The target is a STAS domain-containing protein from an Acidobacteriota bacterium.

Target sequence: MGQQPPVLVKNFPDCRNQGACRAFLREMEAFLFQSYRPQIIFDLSHVDHMNAAGIDLLLKCIVQIANRDGYLKLASPSAQAALVLELTQLTGVVEIFDAVEGAMESFGVYHLAESHRPEPLPQNP

Starting nanobody, numbered sequentially: QVQLVESGGGLVQPGGSLRLSCAASGIFSSFNIMGWYRQAPGKQRELVARSIIAGLPIYADSVKGRFTISRDNDKSTVYLQMNSLKPEDTAVYYCNINDVYIDRGRSDESWGQGTQVTVSS

In silico complex, binder last:
């Protein structure tokens, strides 16, 4: 009956650039102030190195999205970022996809009317 | 070397409550993940609850709504409040810490000695 809620795709920054990291957080805070139950994908394809500041940013976003009863998914991590997400056990907190398209489909946004969902990356307990 | 000290286990009737605690001491990173696992006789050790340093809880499906993990970051202590206990919760409960060195891409894992929880009439 109703339309699928919109899915927002954001380019997650490489937080070795602290200015980009702060700007991203401010943009997310402004968006979430007006949002209820947002559906968000962070595209990690531009993160060449996931560092401690990047994990701190991600944790802040996870909490703020959850406070709006929202859902966050991650897509396109490098091998290095995927390892860090596993070591920090964030694989058990958020779903991680190899591509943005797969994450979109998991929210029910499909191309060509397919109902297949991509396999999320393995999550450790 | 990190040392983990568990307390709060014991014998309780079905429907009862227990509170486990685990204190970490020693040298560890600022990003460390503490949690609880359990192992019943003849079963594999399984995750019960995990608290990331930012306080993000993860629970096994079998305990959601009954167990609550909490963390005092200042004391490097994690707690497990166990309510509505069932005989199937009977197990040795182990504290776990994963000490994560994010910029080095490494982690170290340590376990406590375990504390027995028995839920029986």
């Amino acid at each position: 009956m109703g339309q699928q809620p919109p899915v927002l795709v954001k380019n997650f920054p490489d937080c070795r650039n602290q200015g980009a990291c702060r700007a991203f957080l401010r943009e997310m805070e402004a968006f979430l102030f007006q949002s209820y139950r947002p559906q968000i994908i962070f595209d990690l394809s531009h993160v060449d190195h996931m560092n401690a500041a990047g994990i701190d940013l991600l944790l802040k976003c996870i909490v703020q999205i959850a406070n709006r009863d929202g859902y966050l998914k991650l897509a396109s991590p490098s091998a290095q970022a995927a390892l860090v997400l596993e070591l920090t056990q964030l694989t058990g907190v958020v779903e991680i996809f190899d591509a943005v398209e797969g994450a979109m489909e998991s929210f029910g946004v499909y191309h060509l009317a397919e109902s297949h969902r991509p396999e999320p990356l393995p999550q450790n307990p | 070397q990190v040392q983990l000290v568990e307390s709060g286990g014991g014998l309780v009737q079905p429907g009862g409550s227990l509170r486990l605690s685990c204190a970490a001491s020693g040298i560890f990173s600022s990003f460390n993940i503490m949690g609880w696992y359990r192992q019943a006789p003849g079963k594999q050790r399984e995750l019960v609850a995990r608290s990331i340093i930012a306080g993000l809880p993860i629970y096994a499906d079998s305990v959601k709504g009954r167990f609550t993990i909490s963390r005092d970051n200042d004391k490097s202590t994690v707690y497990l409040q166990m309510n509505s206990l069932k005989p199937e919760d009977t197990a040795v409960y182990y504290c776990n810490i994963n000490d994560v060195y994010i910029d080095r891409g490494r982690s170290d894992e340590s376990w406590g000695q375990g504390t027995q929880v028995t839920v029986s009439s």

All structures and binding outcomes here are computed, not measured.

The first variant swaps I to V at position 33 and N to E at position 98. Binder I33 rests against target T88 and Q89, while N98 grazes Q89. Computed binding goes down sharply from the starting parent. No reliable pose emerges, and neither swap can be blamed alone.

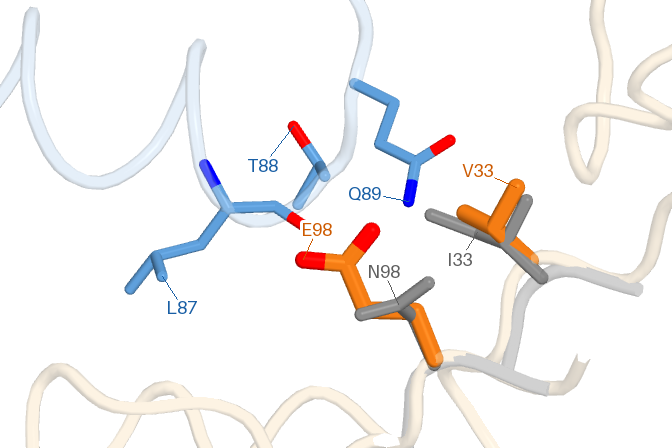
Swaps at 33 and 98 are overlaid on the parent's pose, with old side chains gray, new ones orange, and target L87, T88 and Q89 blue. In every panel, a dashed line is a polar contact in that particular model; only those that persist from model to model count as bonds in the text.

Next, I to L at position 33 accompanies I to P at position 58, where the isoleucine contacts target V93. Predicted affinity is much lower. L33 keeps both partners, but P58 loses V93 and binder V100 loses target T88. Proline may distort the backbone, or leucine may fit differently.

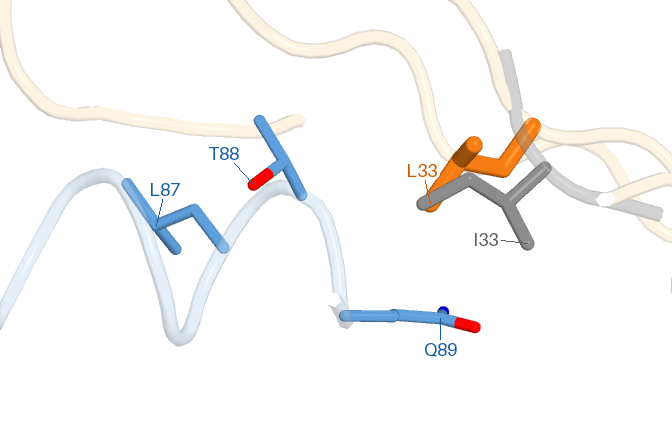
I to L at position 33 appears with target L87, T88 and Q89.

In CDR3, the third binding loop, a variant swaps N to A at position 98, D to E at 99 and G to P at 105. N98 skims target Q89, D99 has no stable partner, and G105 brushes target L83 and L87. This variant is predicted to bind far worse. Its placement is uncertain; proline may forbid a bend that glycine allows.

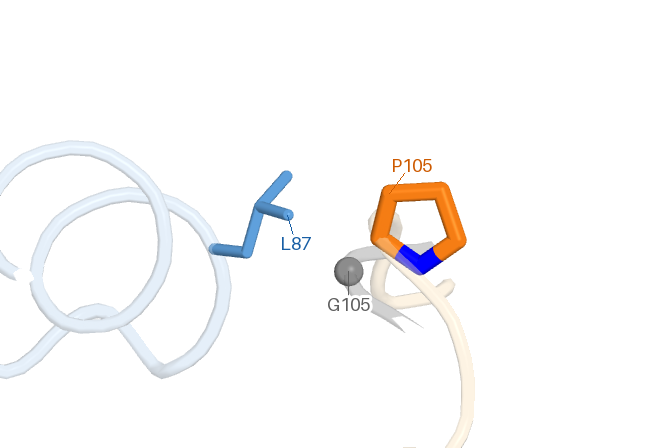
G to P at position 105 is shown with target L87.

Another variant combines I to T at position 33, I to M at 58 and I to F at 102. All three isoleucines touch the target, with I102 nestled among its N51, A52, I55, V84 and T88. Computed binding drops steeply. No dependable pose results, perhaps because phenylalanine crowds that site or threonine weakens nonpolar packing.

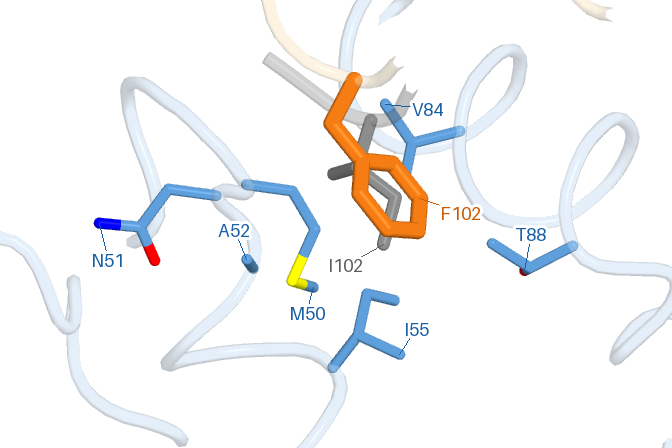
I to F at position 102 is overlaid on the parent's pose amid target N51, A52, I55, V84 and T88.

Swapping D to G at position 103 and R to F at 106 alters light contacts: D103 with target H49, N51 and A52, and R106 with target L87. The variant is far inferior by the score. Its pose is unresolved, though glycine could plausibly loosen CDR3.

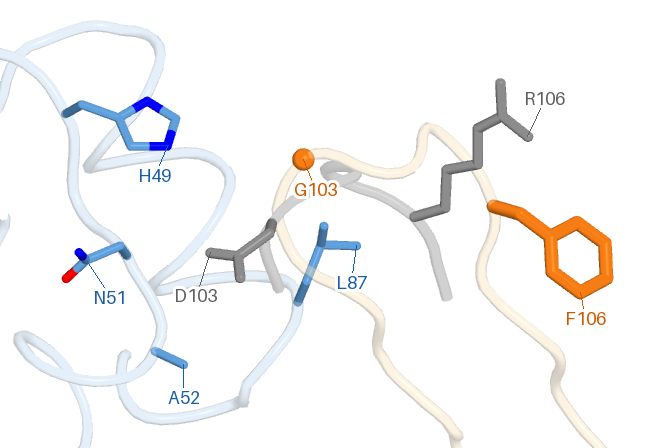
Swaps at 103 and 106 are overlaid on the parent's pose with target H49, N51, A52 and L87.

Next come F to L at position 31, A to V at 54 and L to P at 56. F31 lies against target I55, L59 and T88, A54 against L59, and L56 against I62 and V93. Predicted affinity is far lower. The complex cannot be modelled reliably, possibly because packing against these largely hydrophobic helical residues is disrupted.

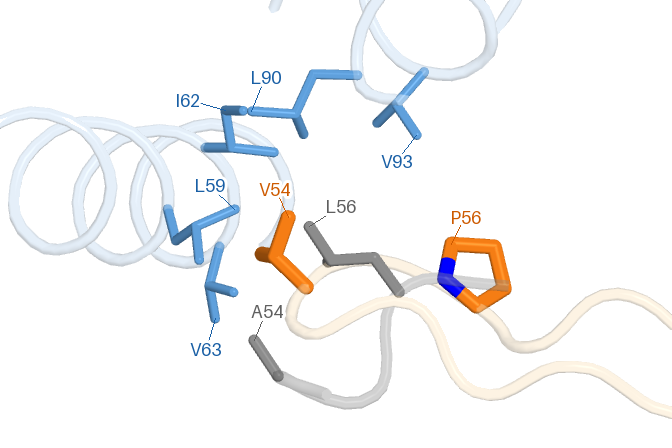
Swaps at 54 and 56 appear with target L59, I62 and V93.

A further variant swaps N to V at position 98 and D to E at 103, both only lightly engaged with the target. Computed binding goes up, and this becomes the parent. V98 still only grazes target Q89, but E103 contacts target N51 and hydrogen-bonds to H49 and the A52 backbone. Glutamate's extra methylene probably brings its carboxylate within reach, although V98 may also contribute.

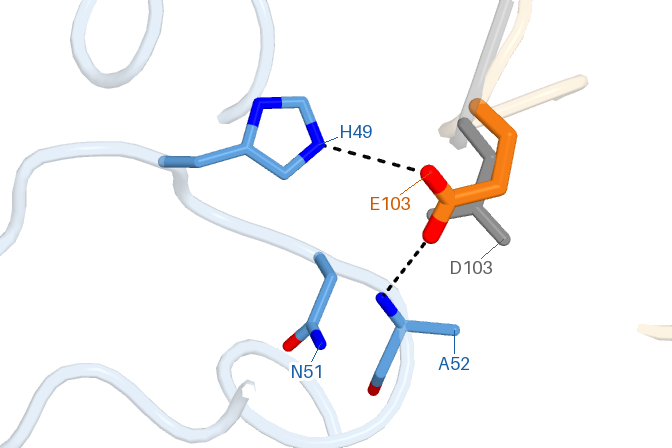
D to E at position 103 is shown with target H49, N51 and A52.

The new parent receives F to N at position 31, R to E at 50 and V to P at 98. F31 covers target I55, L59 and T88, while R50 hydrogen-bonds to target Q89, which V98 skims. The result is predicted to bind much worse. No trustworthy pose forms; losing the ring, reversing a charge or constraining the backbone could each be responsible.

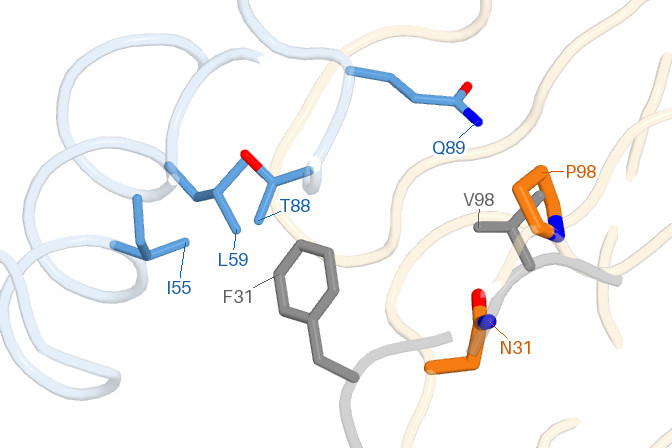
Swaps at 31 and 98 are overlaid on the parent's pose with target I55, L59, T88 and Q89.

L to Q at position 56 and V to A at 98 replace residues that contact target I62 and V93 and brush Q89, respectively. By the score, the variant is greatly inferior. Its placement is unclear, but polar glutamine likely suits those hydrophobic partners poorly.

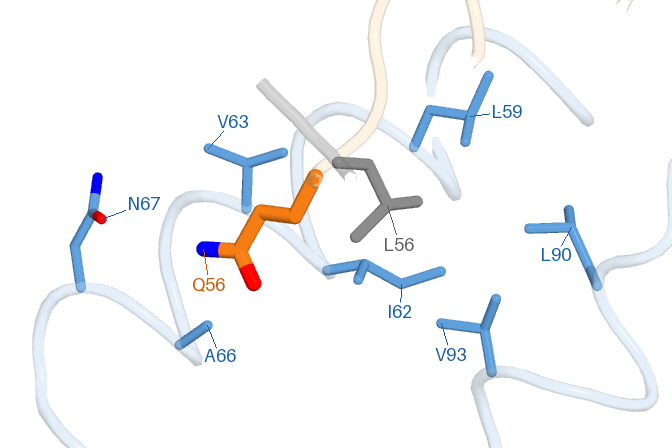
L to Q at position 56 is overlaid on the parent's pose near target I62 and V93.

The next swaps are I to L at position 53, G to M at 55 and E to L at 103. I53 leans on target L59, G55 grazes V63, and E103 bonds to H49 and A52. Computed binding falls a long way. The pose shifts: M55 meets L59 as L53 recedes, and L103 loses the hydrogen bonds. Binder I52 and I102 also lose target Q89 and I55, respectively. Added bulk and lost polar anchoring may both matter.

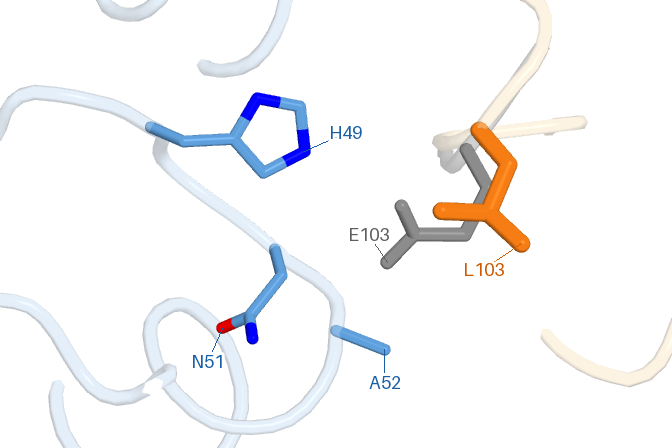
E to L at position 103 appears with target H49, N51 and A52.

V to I at position 100, which sits against target L87 and T88, is paired with E to D at 103. Predicted affinity is much lower. I100 keeps its partners, but D103 retains only the bond to target H49. Binder A54 gains target L59 while F31 loses it, and binder I52 and L56 lose Q89 and I62. The shorter acid or larger I100 may unsettle distant packing.

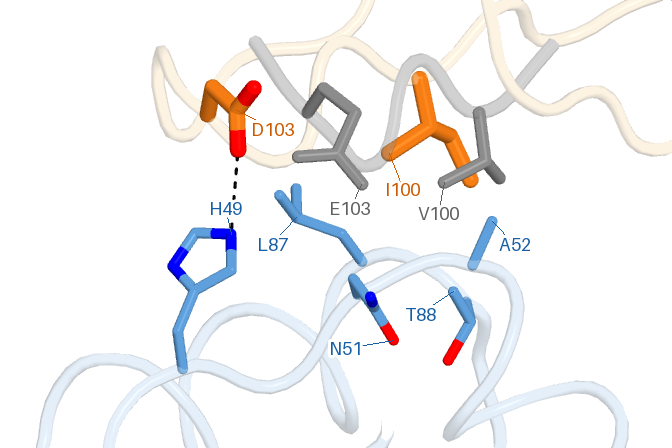
Swaps at 100 and 103 are shown with target H49, N51, A52, L87 and T88.

Another variant swaps S to N at position 30, A to E at 54 and R to Y at 106. In this parent, S30 and A54 lack steady partners, and R106 brushes target L87. The variant is superior by the score and becomes the parent. N30 and E54 remain unengaged and Y106 only brushes L87, so the contacts do not explain the gain.

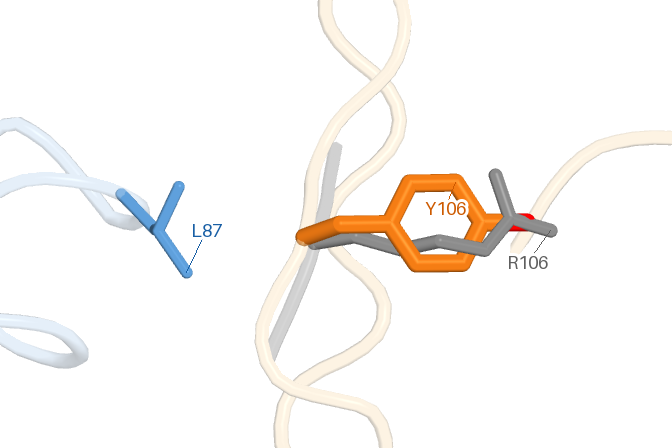
R to Y at position 106 appears with target L87.

I to M at position 52, I to E at 53 and S to N at 107 follow. The old residues contact target Q89, L59 and, faintly, L87, respectively. Computed binding goes down heavily. No pose is dependable; placing a charge beside hydrophobic L59 is one plausible cause.

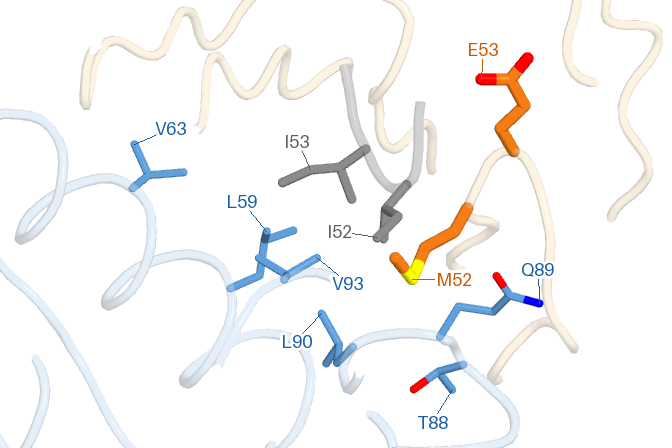
Swaps at 52 and 53 are shown with target L59, Q89 and L90.

F to L at position 31 now joins I to V at 33. Both old residues touch target T88, with F31 also reaching I55 and L59, and I33 reaching Q89. The pair is predicted to bind far worse. L31 loses L59 and V33 loses Q89. Binder I52 trades Q89 for L59, and I102 loses target I55 and T88. The smaller side chains seem to underfill the interface.

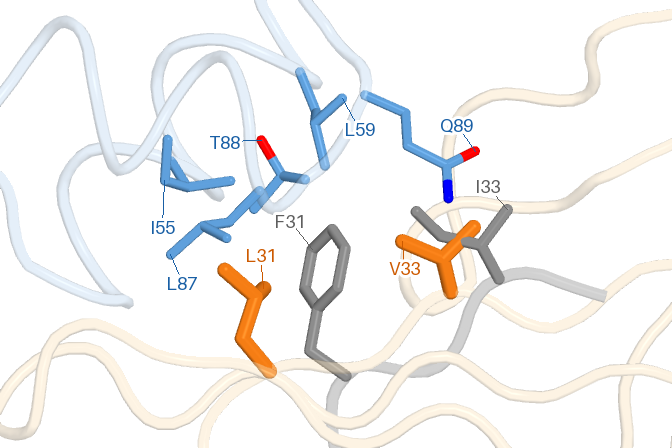
Swaps at 31 and 33 appear with target I55, L59, T88 and Q89.

Next are I to S at position 33, R to Y at 50 and S to L at 107. I33 and R50 both hold target Q89, while S107 skims L87. Predicted affinity is far lower. The binder has no reliable placement, perhaps because its grip around Q89 is disturbed.

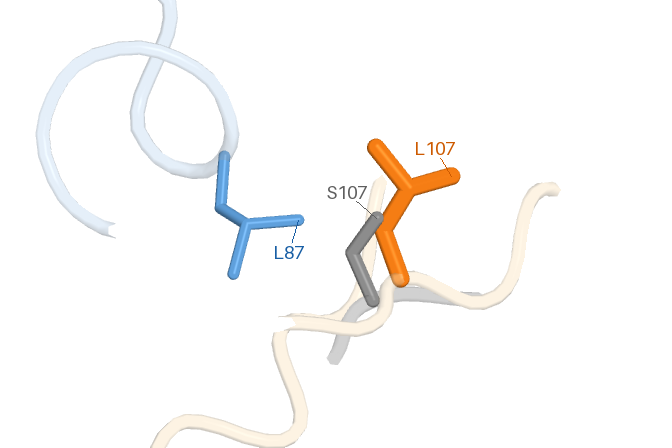
S to L at position 107 is overlaid on the parent's pose beside target L87.

A variant then swaps R to G at position 50, I to L at 52 and I to Y at 102. R50 and I52 contact target Q89, and I102 occupies the site around target I55 and V84. It is markedly inferior by the score, with no convincing pose. Glycine cannot supply arginine's side-chain hydrogen bond, and tyrosine may be too large.

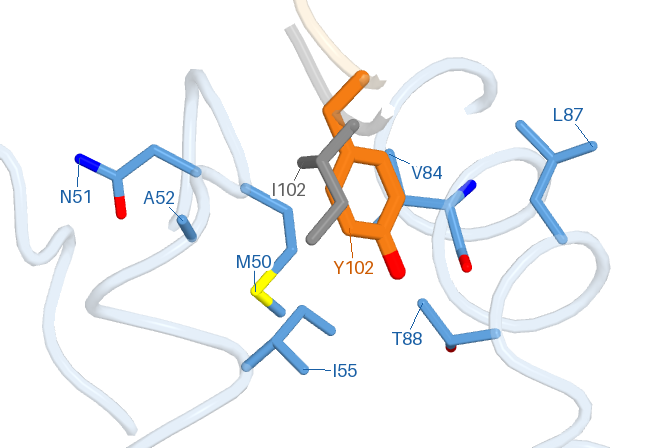
I to Y at position 102 is overlaid on the parent's pose amid target N51, A52, I55, V84 and T88.

F to T at position 28 comes with G to A at 55. F28 has no lasting target contact, and G55 grazes target V63. This variant is predicted to bind better, and both swaps are kept. T28 stays unengaged, while A55 settles against V63. A methyl group probably fills a small gap, though its effect is not isolated.

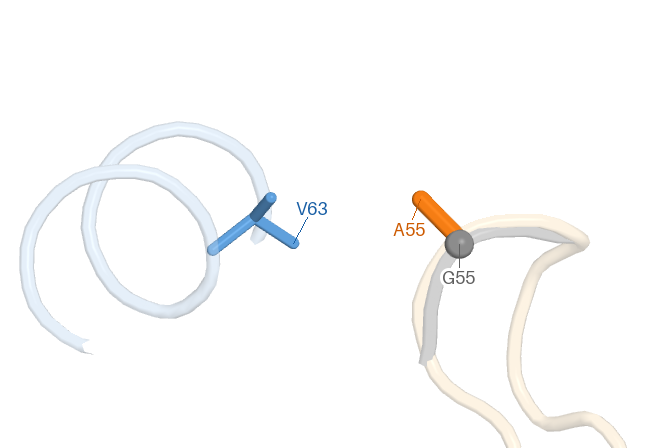
G to A at position 55 is shown with target V63.

This last variant is the best overall, with predicted affinity far higher than the start. It carries T28, N30, E54, A55, V98, E103 and Y106.

Final sequence: QVQLVESGGGLVQPGGSLRLSCAASGITSNFNIMGWYRQAPGKQRELVARSIIEALPIYADSVKGRFTISRDNDKSTVYLQMNSLKPEDTAVYYCNIVDVYIERGYSDESWGQGTQVTVSS

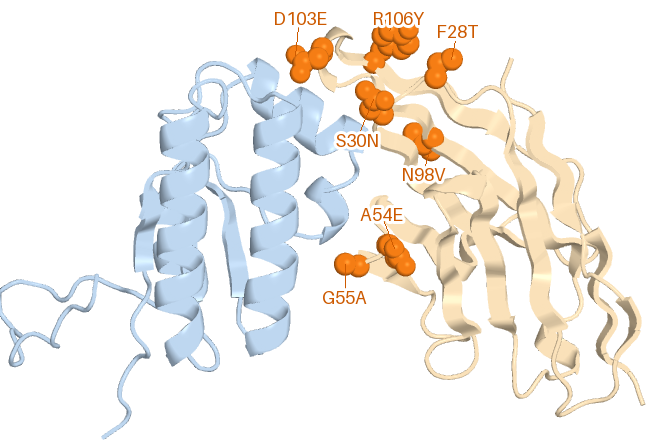
The final complex shows the target in pale blue and the binder in pale orange, with side chains changed from the start as orange spheres.

For this target, the predictions favor closely fitted hydrophobic side chains over the helices. Binder F31 covers target I55, L59 and T88, and binder I33 meets T88 and Q89. In the second loop, I52 contacts target Q89 and L90, I53 contacts L59, a small A55 meets V63, and L56 covers I62 and V93. In CDR3, V100 rests on target L87 and T88, while a branched, aliphatic I102 fills the site around target I55 and V84.

At the target's loops, the predictions favor long polar side chains. Binder R50 hydrogen-bonds to Q89, and E103 reaches N51 and the A52 backbone, although its H49 bond is not evident in the final model.

Because swaps always come in groups, the cautions are inferences: avoid shrinking binder positions 31 and 33, polar residues at 53 and 56, bulk at 55, aromatic rings at 102, replacing R50 or E103, and new prolines in or beside the binding loops.